User: The target is ribosome hibernation promoting factor from Thermotogota, possibly one domain of it: MDYRITGKGVEISDAIKNYLEKRLDKVDRVIYDDELVSFNVRIEKDGKNQYVVKFNMNLKGNIINVEERHPDIYTAIDFASDALEKQVKKLKEKIKNHDHRRSVPVERPLEEPGEFSPSDKISSVKRVSLLNMDLDEAVMQMEELNHKFLVFRNVNTGEINMLYRDEDGEIHLLEMAE

The starting design is a 77-residue minibinder: SRKEAYIRMLRVLMKIMLELQEELREAEEELEELEEDEEDEYEIEKIKEKIEEIKFWMEIAMFYIEIIEQLIKEEDQ

Predicted structure:
Amino acid sequence: MDYRITGKGVEISDAIKNYLEKRLDKVDRVIYDDELVSFNVRIEKDGKNQYVVKFNMNLKGNIINVEERHPDIYTAIDFASDALEKQVKKLKEKIKNHDHRRSVPVERPLEEPGEFSPSDKISSVKRVSLLNMDLDEAVMQMEELNHKFLVFRNVNTGEINMLYRDEDGEIHLLEMAE
Amino acid sequence: SRKEAYIRMLRVLMKIMLELQEELREAEEELEELEEDEEDEYEIEKIKEKIEEIKFWMEIAMFYIEIIEQLIKEEDQ
Repeated sequence: MDYRITGKGVEISDAIKNYLEKRLDKVDRVIYDDELVSFNVRIEKDGKNQYVVKFNMNLKGNIINVEERHPDIYTAIDFASDALEKQVKKLKEKIKNHDHRRSVPVERPLEEPGEFSPSDKISSVKRVSLLNMDLDEAVMQMEELNHKFLVFRNVNTGEINMLYRDEDGEIHLLEMAE
Repeated sequence: SRKEAYIRMLRVLMKIMLELQEELREAEEELEELEEDEEDEYEIEKIKEKIEEIKFWMEIAMFYIEIIEQLIKEEDQ
């Protein structure tokens, strides 16, 4: 599982990294590689001998924030990891009930014949998957998870759609026009 | 056209990014003022959480911008 880790007031040792990765194994088992957009980990020591572990995870536009505090850094990691797992499982259960599948990338793998041979102009190729959902599911995610915007592939049209929220909190749709 | 729709999406994302950059600047100024005035630690923590959230959404916006730019490029082929 790829993530960024930063520390403030604490040195992020190999021991801390290894413990964190061990505790995050249970979360990694329930997330497909193409679901994870970003994962940021921050560990801070505040001025009262408390460690604060913060997780900020984006699963295909679904934002999960976790914050746990404890005088012992390993215990704070335990609490944060448990809370993260609970939130991920809750989110995955909600998606499953809407008959929404995210197990397969929308685009072909990078090494497919005919498009694998990079031209002299291309130094690297990155591919990211968009969530496949219908409009009702996308609006539900915007409302339930308080997203600012969401780009997705509409399963009913096969086209890319975008939802975004204006200053008044109203949701707007950008879609293909004929 | 499909390309025109992607360009409109890109414009919205760019506008969102500019708004997030302004929100970040304002939040960082507010944090500095609170720290100078020795304000309540609760209020300082609230603004720090807001700053982290803004930075998070800026990262997501950059992801989508890259995807949309690639989609526009593919439409020219």

Where does it sit?

Reply: Its two helices lie against a largely hydrophobic strand surface that includes target Phe149, Ile160, Met162 and Leu174. Helix 2 also reaches target Arg4, Asn56, Asn58 and Ile63. All structures and binding outcomes here are predicted, not measured. Each variant is built on, and compared with, the best design so far, the incumbent.

User: What does F56M/A61K do?

Reply: It is predicted to destabilize the complex. Binder Phe56 originally rests on target Asn56, Asn58 and Ile63, and binder Ala61 on target Phe149. The variant cannot be placed reliably. A charged lysine may suit that ring poorly, but neither change is isolated.

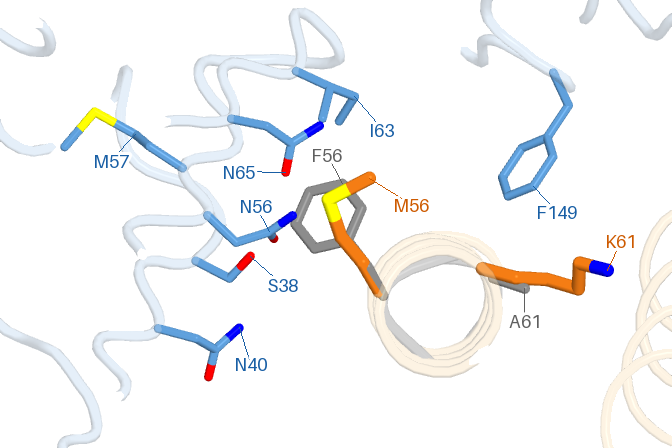
F56M/A61K overlaid on the earlier pose near target Asn56, Ile63 and Phe149, with old side chains gray, new ones orange and target residues blue. These views use one predicted model apiece and draw its polar contacts as dashes; some don't hold up in repeat predictions, and the text doesn't count them.

User: And W57Y/Y64I?

Reply: The predicted effect is negative, and the pose is uncertain. In the incumbent, binder Trp57 covers target His147, Lys148 and Phe149, while binder Tyr64 meets target Leu130 and Phe149 through Val151. Shrinking both probably leaves this patch less well covered.

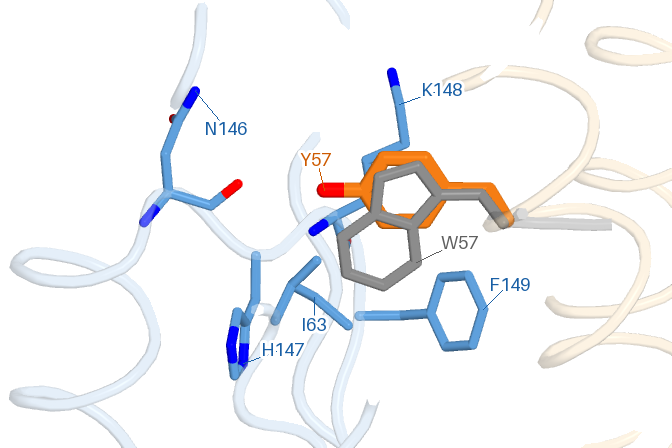
W57Y overlaid on the earlier pose, beside target His147, Lys148 and Phe149.

User: How about A5S/L13V?

Reply: It is predicted to be tolerated, and a tie leaves the incumbent in place. In a shifted pose, binder Ser5 keeps target Met176 and hydrogen-bonds to the target's Ala177 backbone. Binder Val13 still reaches target Phe149 and Met162.

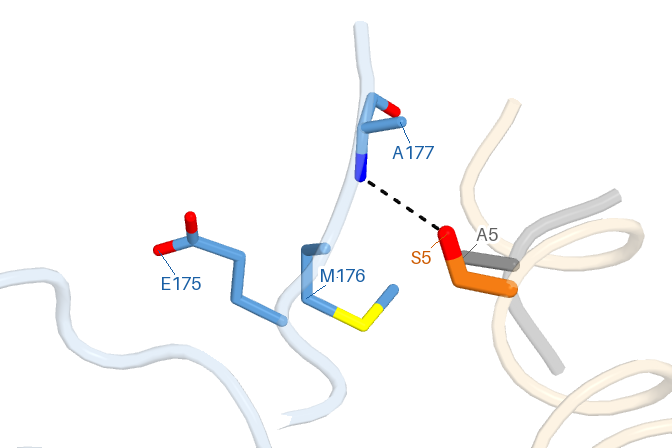
A5S beside target Met176 and Ala177.

User: What happens with E52K/F56V?

Reply: Predicted binding is about the same. The pose shifts, binder position 52 loses a glancing contact with target Arg42, and binder Val56 holds none of phenylalanine's partners. That ring appears dispensable here.

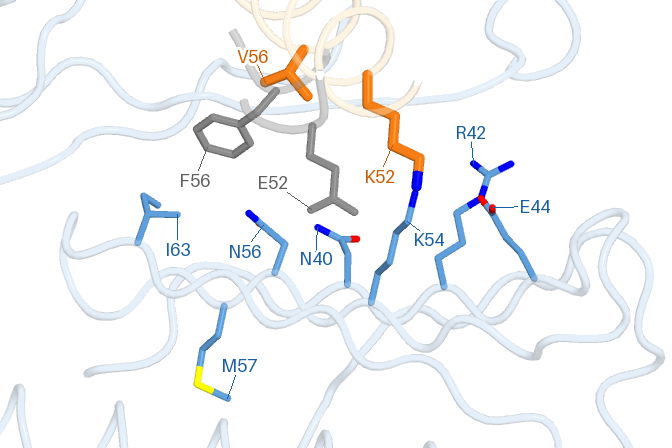
E52K/F56V near target Arg42, Asn56 and Ile63.

User: And L20A/E59V?

Reply: This variant is predicted to bind worse, with no dependable pose. It trims binder Leu20, which leans on target Lys148, and removes the charge pairing binder Glu59 with target Arg4. Either loss could be responsible.

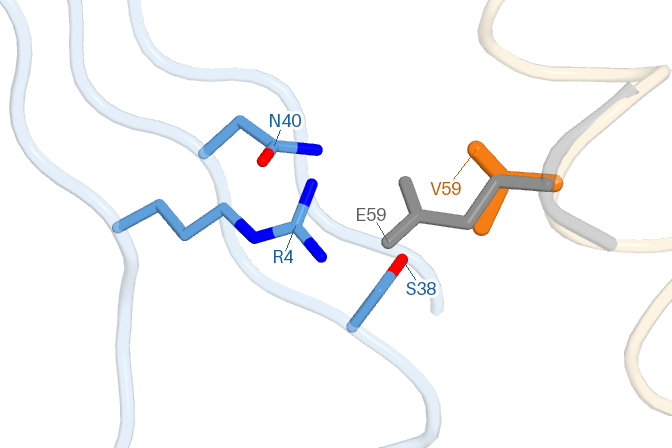
E59V overlaid on the earlier pose, near target Arg4, Ser38 and Asn40.

User: What about L20V alone?

Reply: The predicted effect is neutral. Valine still meets target Lys148, so a shorter hydrophobic side chain seems sufficient, although the pose shifts and binder Ile67 leaves target Leu130.

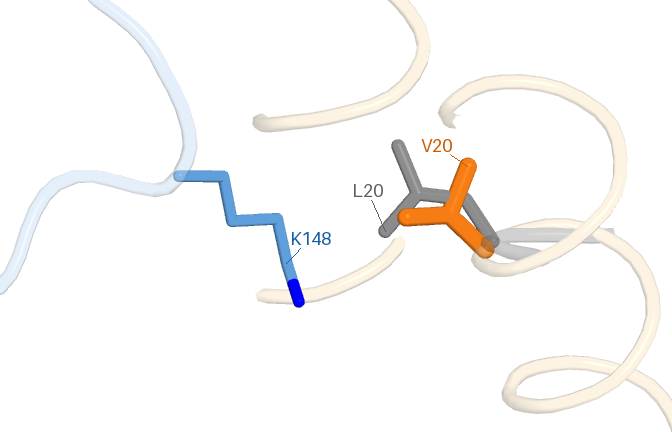
L20V beside target Lys148, with the old binder overlaid on the new pose.

User: How does L13F/F56Q fare?

Reply: It is predicted to be damaging, and its placement is unresolved. Binder Leu13 normally fits against target Phe149 and Met162, where a ring might be too bulky. Putting glutamine beside target Ile63 could also contribute.

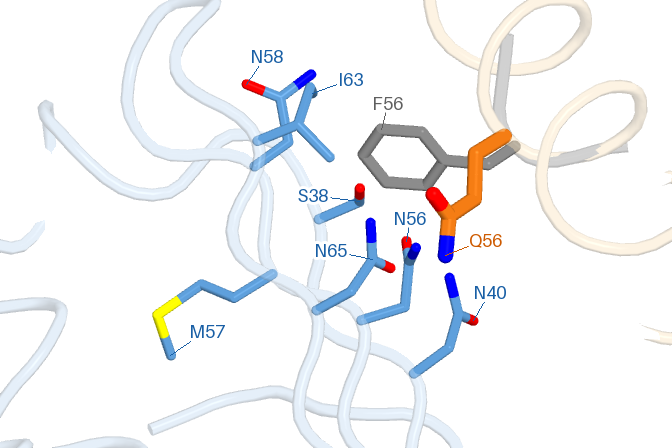
F56Q overlaid on the earlier pose, near target Asn56, Asn58 and Ile63.

User: And A5L/F63T?

Reply: It is predicted to stabilize the complex and becomes the incumbent. Binder Leu5 spans target Leu174, Glu175 and Met176, whereas alanine reaches only the methionine. As the pose shifts, binder position 63 trades target Val37 for Asn58 and Ile63. Binder Tyr64 also gains target Ile63, while binder Tyr6 loses target Met176. Broader packing may help, but neither change can take sole credit.

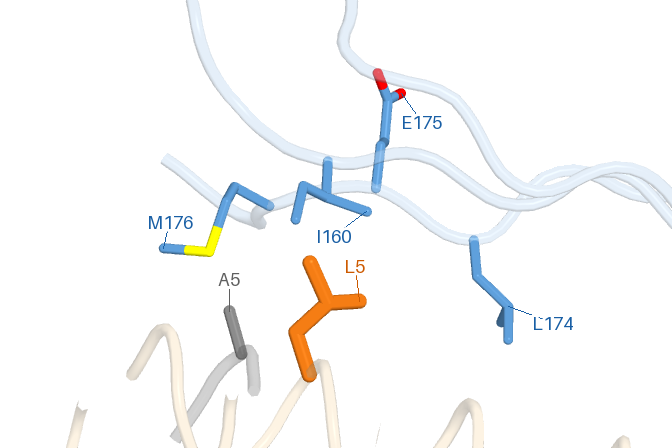
A5L beside target Leu174, Glu175 and Met176.

User: What does L20Y/F56I do?

Reply: It is predicted to be tolerated, without gain. Binder Tyr20 lies against target Lys148 and Phe149, where leucine now only grazes the lysine, but binder Ile56 loses target Asn56. The shifted pose pairs binder Glu19 with target Lys148 and gives up contacts on target Ile63, so gains and losses may cancel.

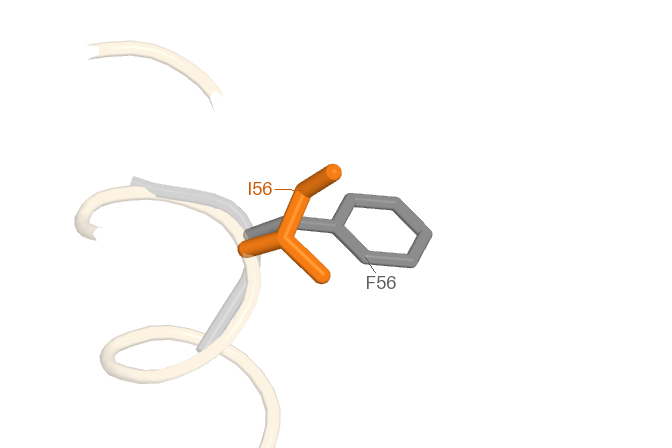
F56I with the old binder overlaid on the new pose and no target residue close enough to draw.

User: And L5V/Q77G?

Reply: The predicted effect is neutral. Binder Val5 retains only target Met176, which binder Tyr6 regains, perhaps in compensation. The binder's terminal position 77 has no lasting contact either way.

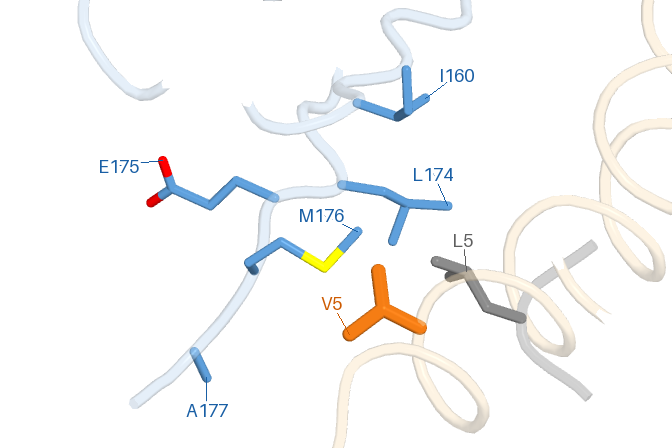
L5V near target Leu174, Glu175 and Met176.

User: What about E49N?

Reply: It is predicted to be advantageous and is carried forward. Binder Glu49 has no consistent partner, but asparagine hydrogen-bonds to target Ser38, Asn56 and Asn58 and touches Ile63. A short, neutral amide that both donates and accepts hydrogen bonds plausibly suits this polar patch. The pose shifts, bringing binder Glu41 to target Arg4 and binder Tyr42 to target Asn40 and Val41, while binder Phe56, Thr63 and Tyr64 give up some packing.

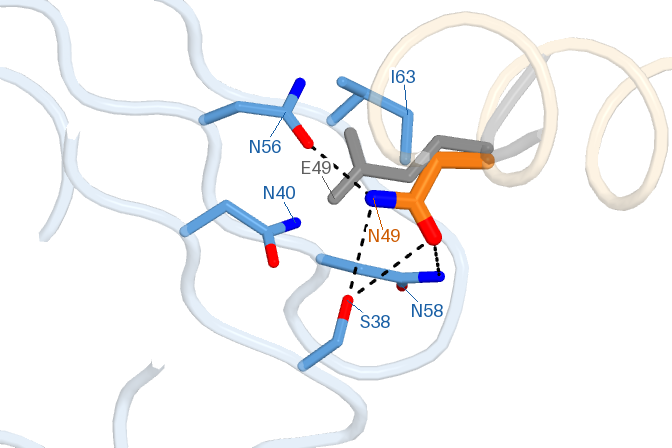
E49N among target Ser38, Asn56 and Asn58, with the old binder overlaid on the new pose.

User: How does E23W/W57I fare?

Reply: It is predicted to bind far worse, and no trustworthy pose emerges. It removes both binder Glu23's salt bridge to target Lys148 and binder Trp57's ring against target His147 and Phe149. Isoleucine probably cannot replace that broad surface, though the added bulk at binder position 23 may matter too.

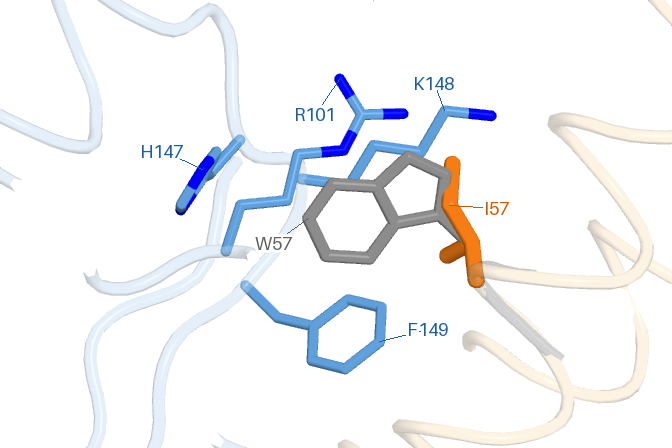
W57I overlaid on the earlier pose, near target His147, Lys148 and Phe149.

User: And E23L/I60K?

Reply: This pair is predicted to be tolerated but is not kept. Binder Leu23 loses the salt bridge, binder Lys60 keeps target Phe149 but not Val104, and binder Glu52 gains a hydrogen bond to target Asn58. The bridge seems expendable, which casts more suspicion on W57I in the previous variant.

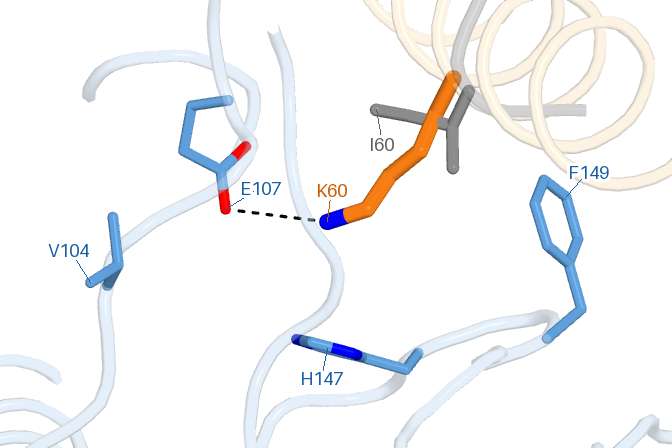
I60K near target Val104, His147 and Phe149.

User: What happens with L20W/A61L?

Reply: It is predicted to destabilize the complex. Binder Trp20 gains packing on target Lys148 and Phe149, and binder Leu61 stays on that ring. However, the pose shifts, and binder Glu41 and Tyr42 lose target Arg4, Asn40 and Val41. Extra bulk may lever those contacts apart.

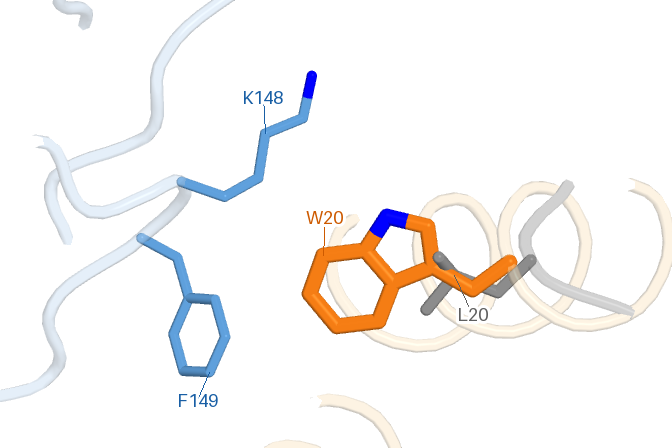
L20W beside target Lys148 and Phe149, with the old binder overlaid on the new pose.

User: And E53Y?

Reply: The predicted effect is negative. Binder Glu53 only brushes target Ile63, and tyrosine only brushes target Asn146, in a different pose. These faint contacts do not explain the result.

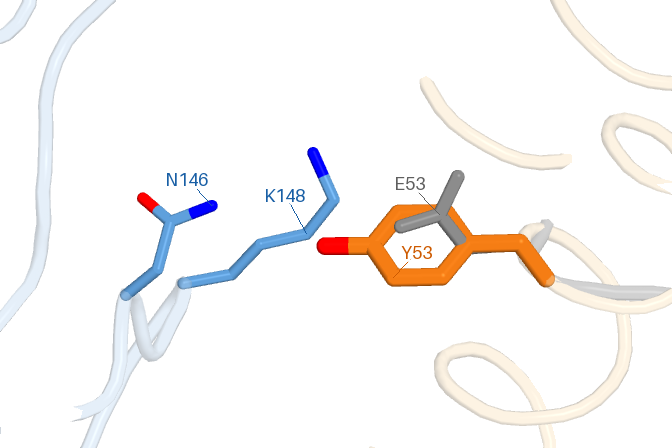
E53Y near target Asn146 and Lys148, with the old binder overlaid on the new pose.

User: What about A61G/L71F?

Reply: It is predicted to bind about as well as the incumbent. Binder Gly61 nearly loses target Phe149, while binder Phe71 keeps target Ile160 and adds Leu130, possibly an even trade. Binder Glu45 also leaves target Arg4.

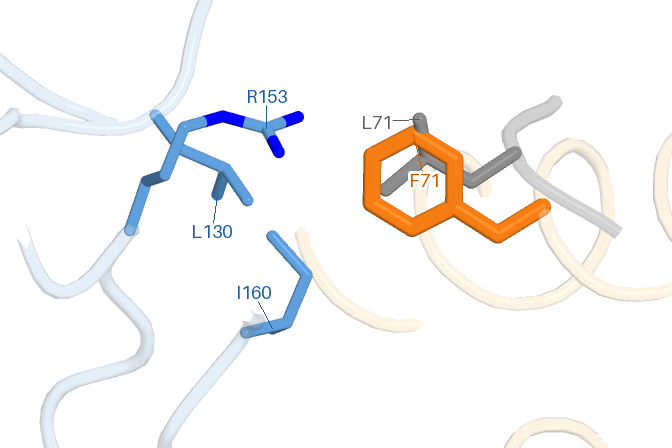
L71F near target Leu130, Arg153 and Ile160.

User: How does Y64M fare?

Reply: The change is predicted to be tolerated, and the incumbent stays. Methionine keeps target Leu130, Phe149 and Val151 but loses Leu150 and a hydrogen bond to the Val151 backbone. Binder Ile67 also loses target Leu130. Hydrophobic coverage seems to matter more here than tyrosine's hydroxyl.

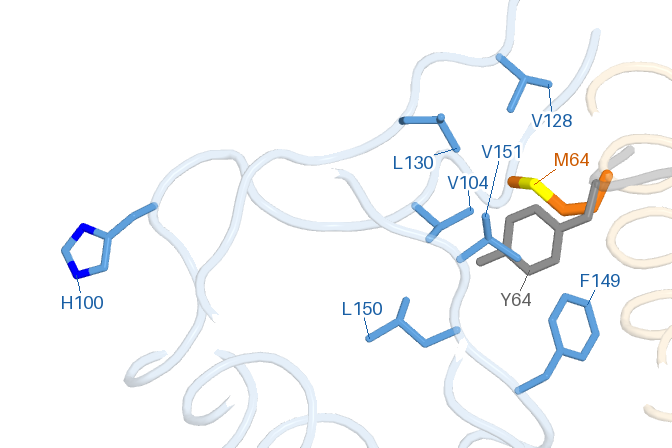
Y64M among target Leu130, Phe149 and Val151.

User: And E59N/I60W?

Reply: It is predicted to bind better and becomes the incumbent. Binder Ile60 touches target Val104 and Phe149. Tryptophan keeps the latter, spreads over target Lys54, Asn56, Asn65 and Glu67, and hydrogen-bonds through its backbone to Asn65. Binder Glu59 has no stable partner by now, and asparagine merely skims target Asn40 and Asn56. The shifted pose links binder Lys15 to target Glu167 and binder Glu19 to target Lys148, while binder Tyr6, Glu41 and Tyr42 lose contacts. The large ring is a plausible contributor, but the changes are not separated.

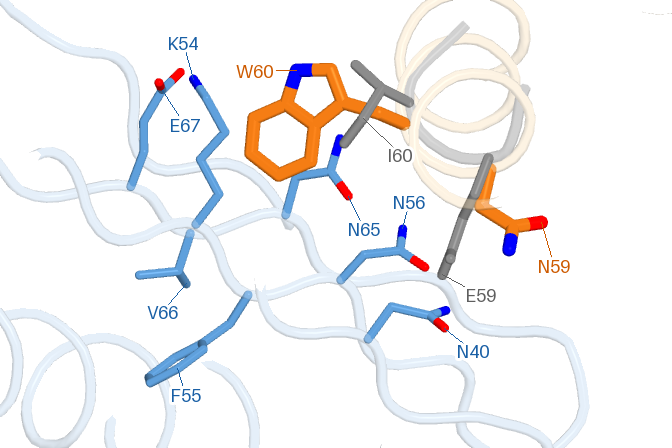
E59N/I60W near target Lys54, Asn56, Asn65 and Glu67, with the old binder overlaid on the new pose.

User: Which design is best overall?

Reply: The one carrying A5L/E49N/E59N/I60W/F63T, which is predicted to bind far better than the start, with a confidently modelled interface: SRKELYIRMLRVLMKIMLELQEELREAEEELEELEEDEEDEYEIEKIKNKIEEIKFWMNWAMTYIEIIEQLIKEEDQ

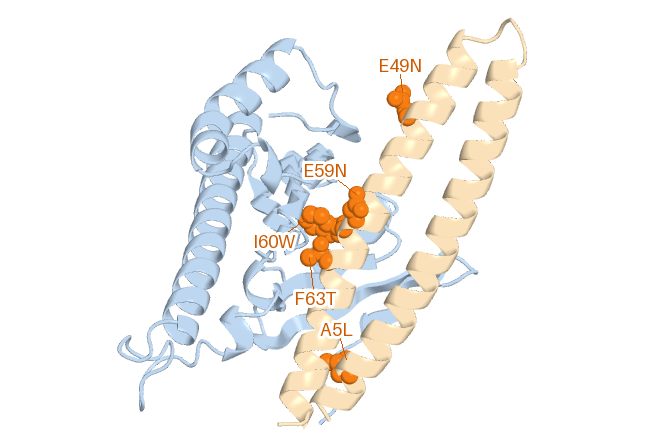
The final complex, with the target pale blue, the binder pale orange and side chains that differ from the start as orange spheres.

User: What does this target want from a binder?

Reply: The predictions favor hydrophobic cover around target Phe149, supplied by binder Leu13, Ile16, Trp60, Ala61 and Tyr64. Binder Leu5, Met9 and Val12 extend it across target Met162, Tyr164, Leu174 and Met176. On the binder, valine is tolerated at 5, 13 or 20, and methionine at 64.

They also favor tryptophan at binder positions 57 and 60, and small, neutral polar residues facing the target's asparagines, as binder Thr63 does in hydrogen-bonding to target Asn56 and Asn65. Binder Asn49 helps when introduced, although its contacts do not persist in the final pose. Complementary charges line the interface, with binder Glu19 and Glu23 facing target Lys148, and binder Lys15, Glu52 and Glu53 facing target Glu167, Arg4 and Arg42, respectively.

The predictions argue against tyrosine at binder position 53. Less certainly, because the evidence comes from paired changes, they discourage shrinking binder Trp57 or enlarging binder Leu13 or Ala61, where room beside target Phe149 appears limited.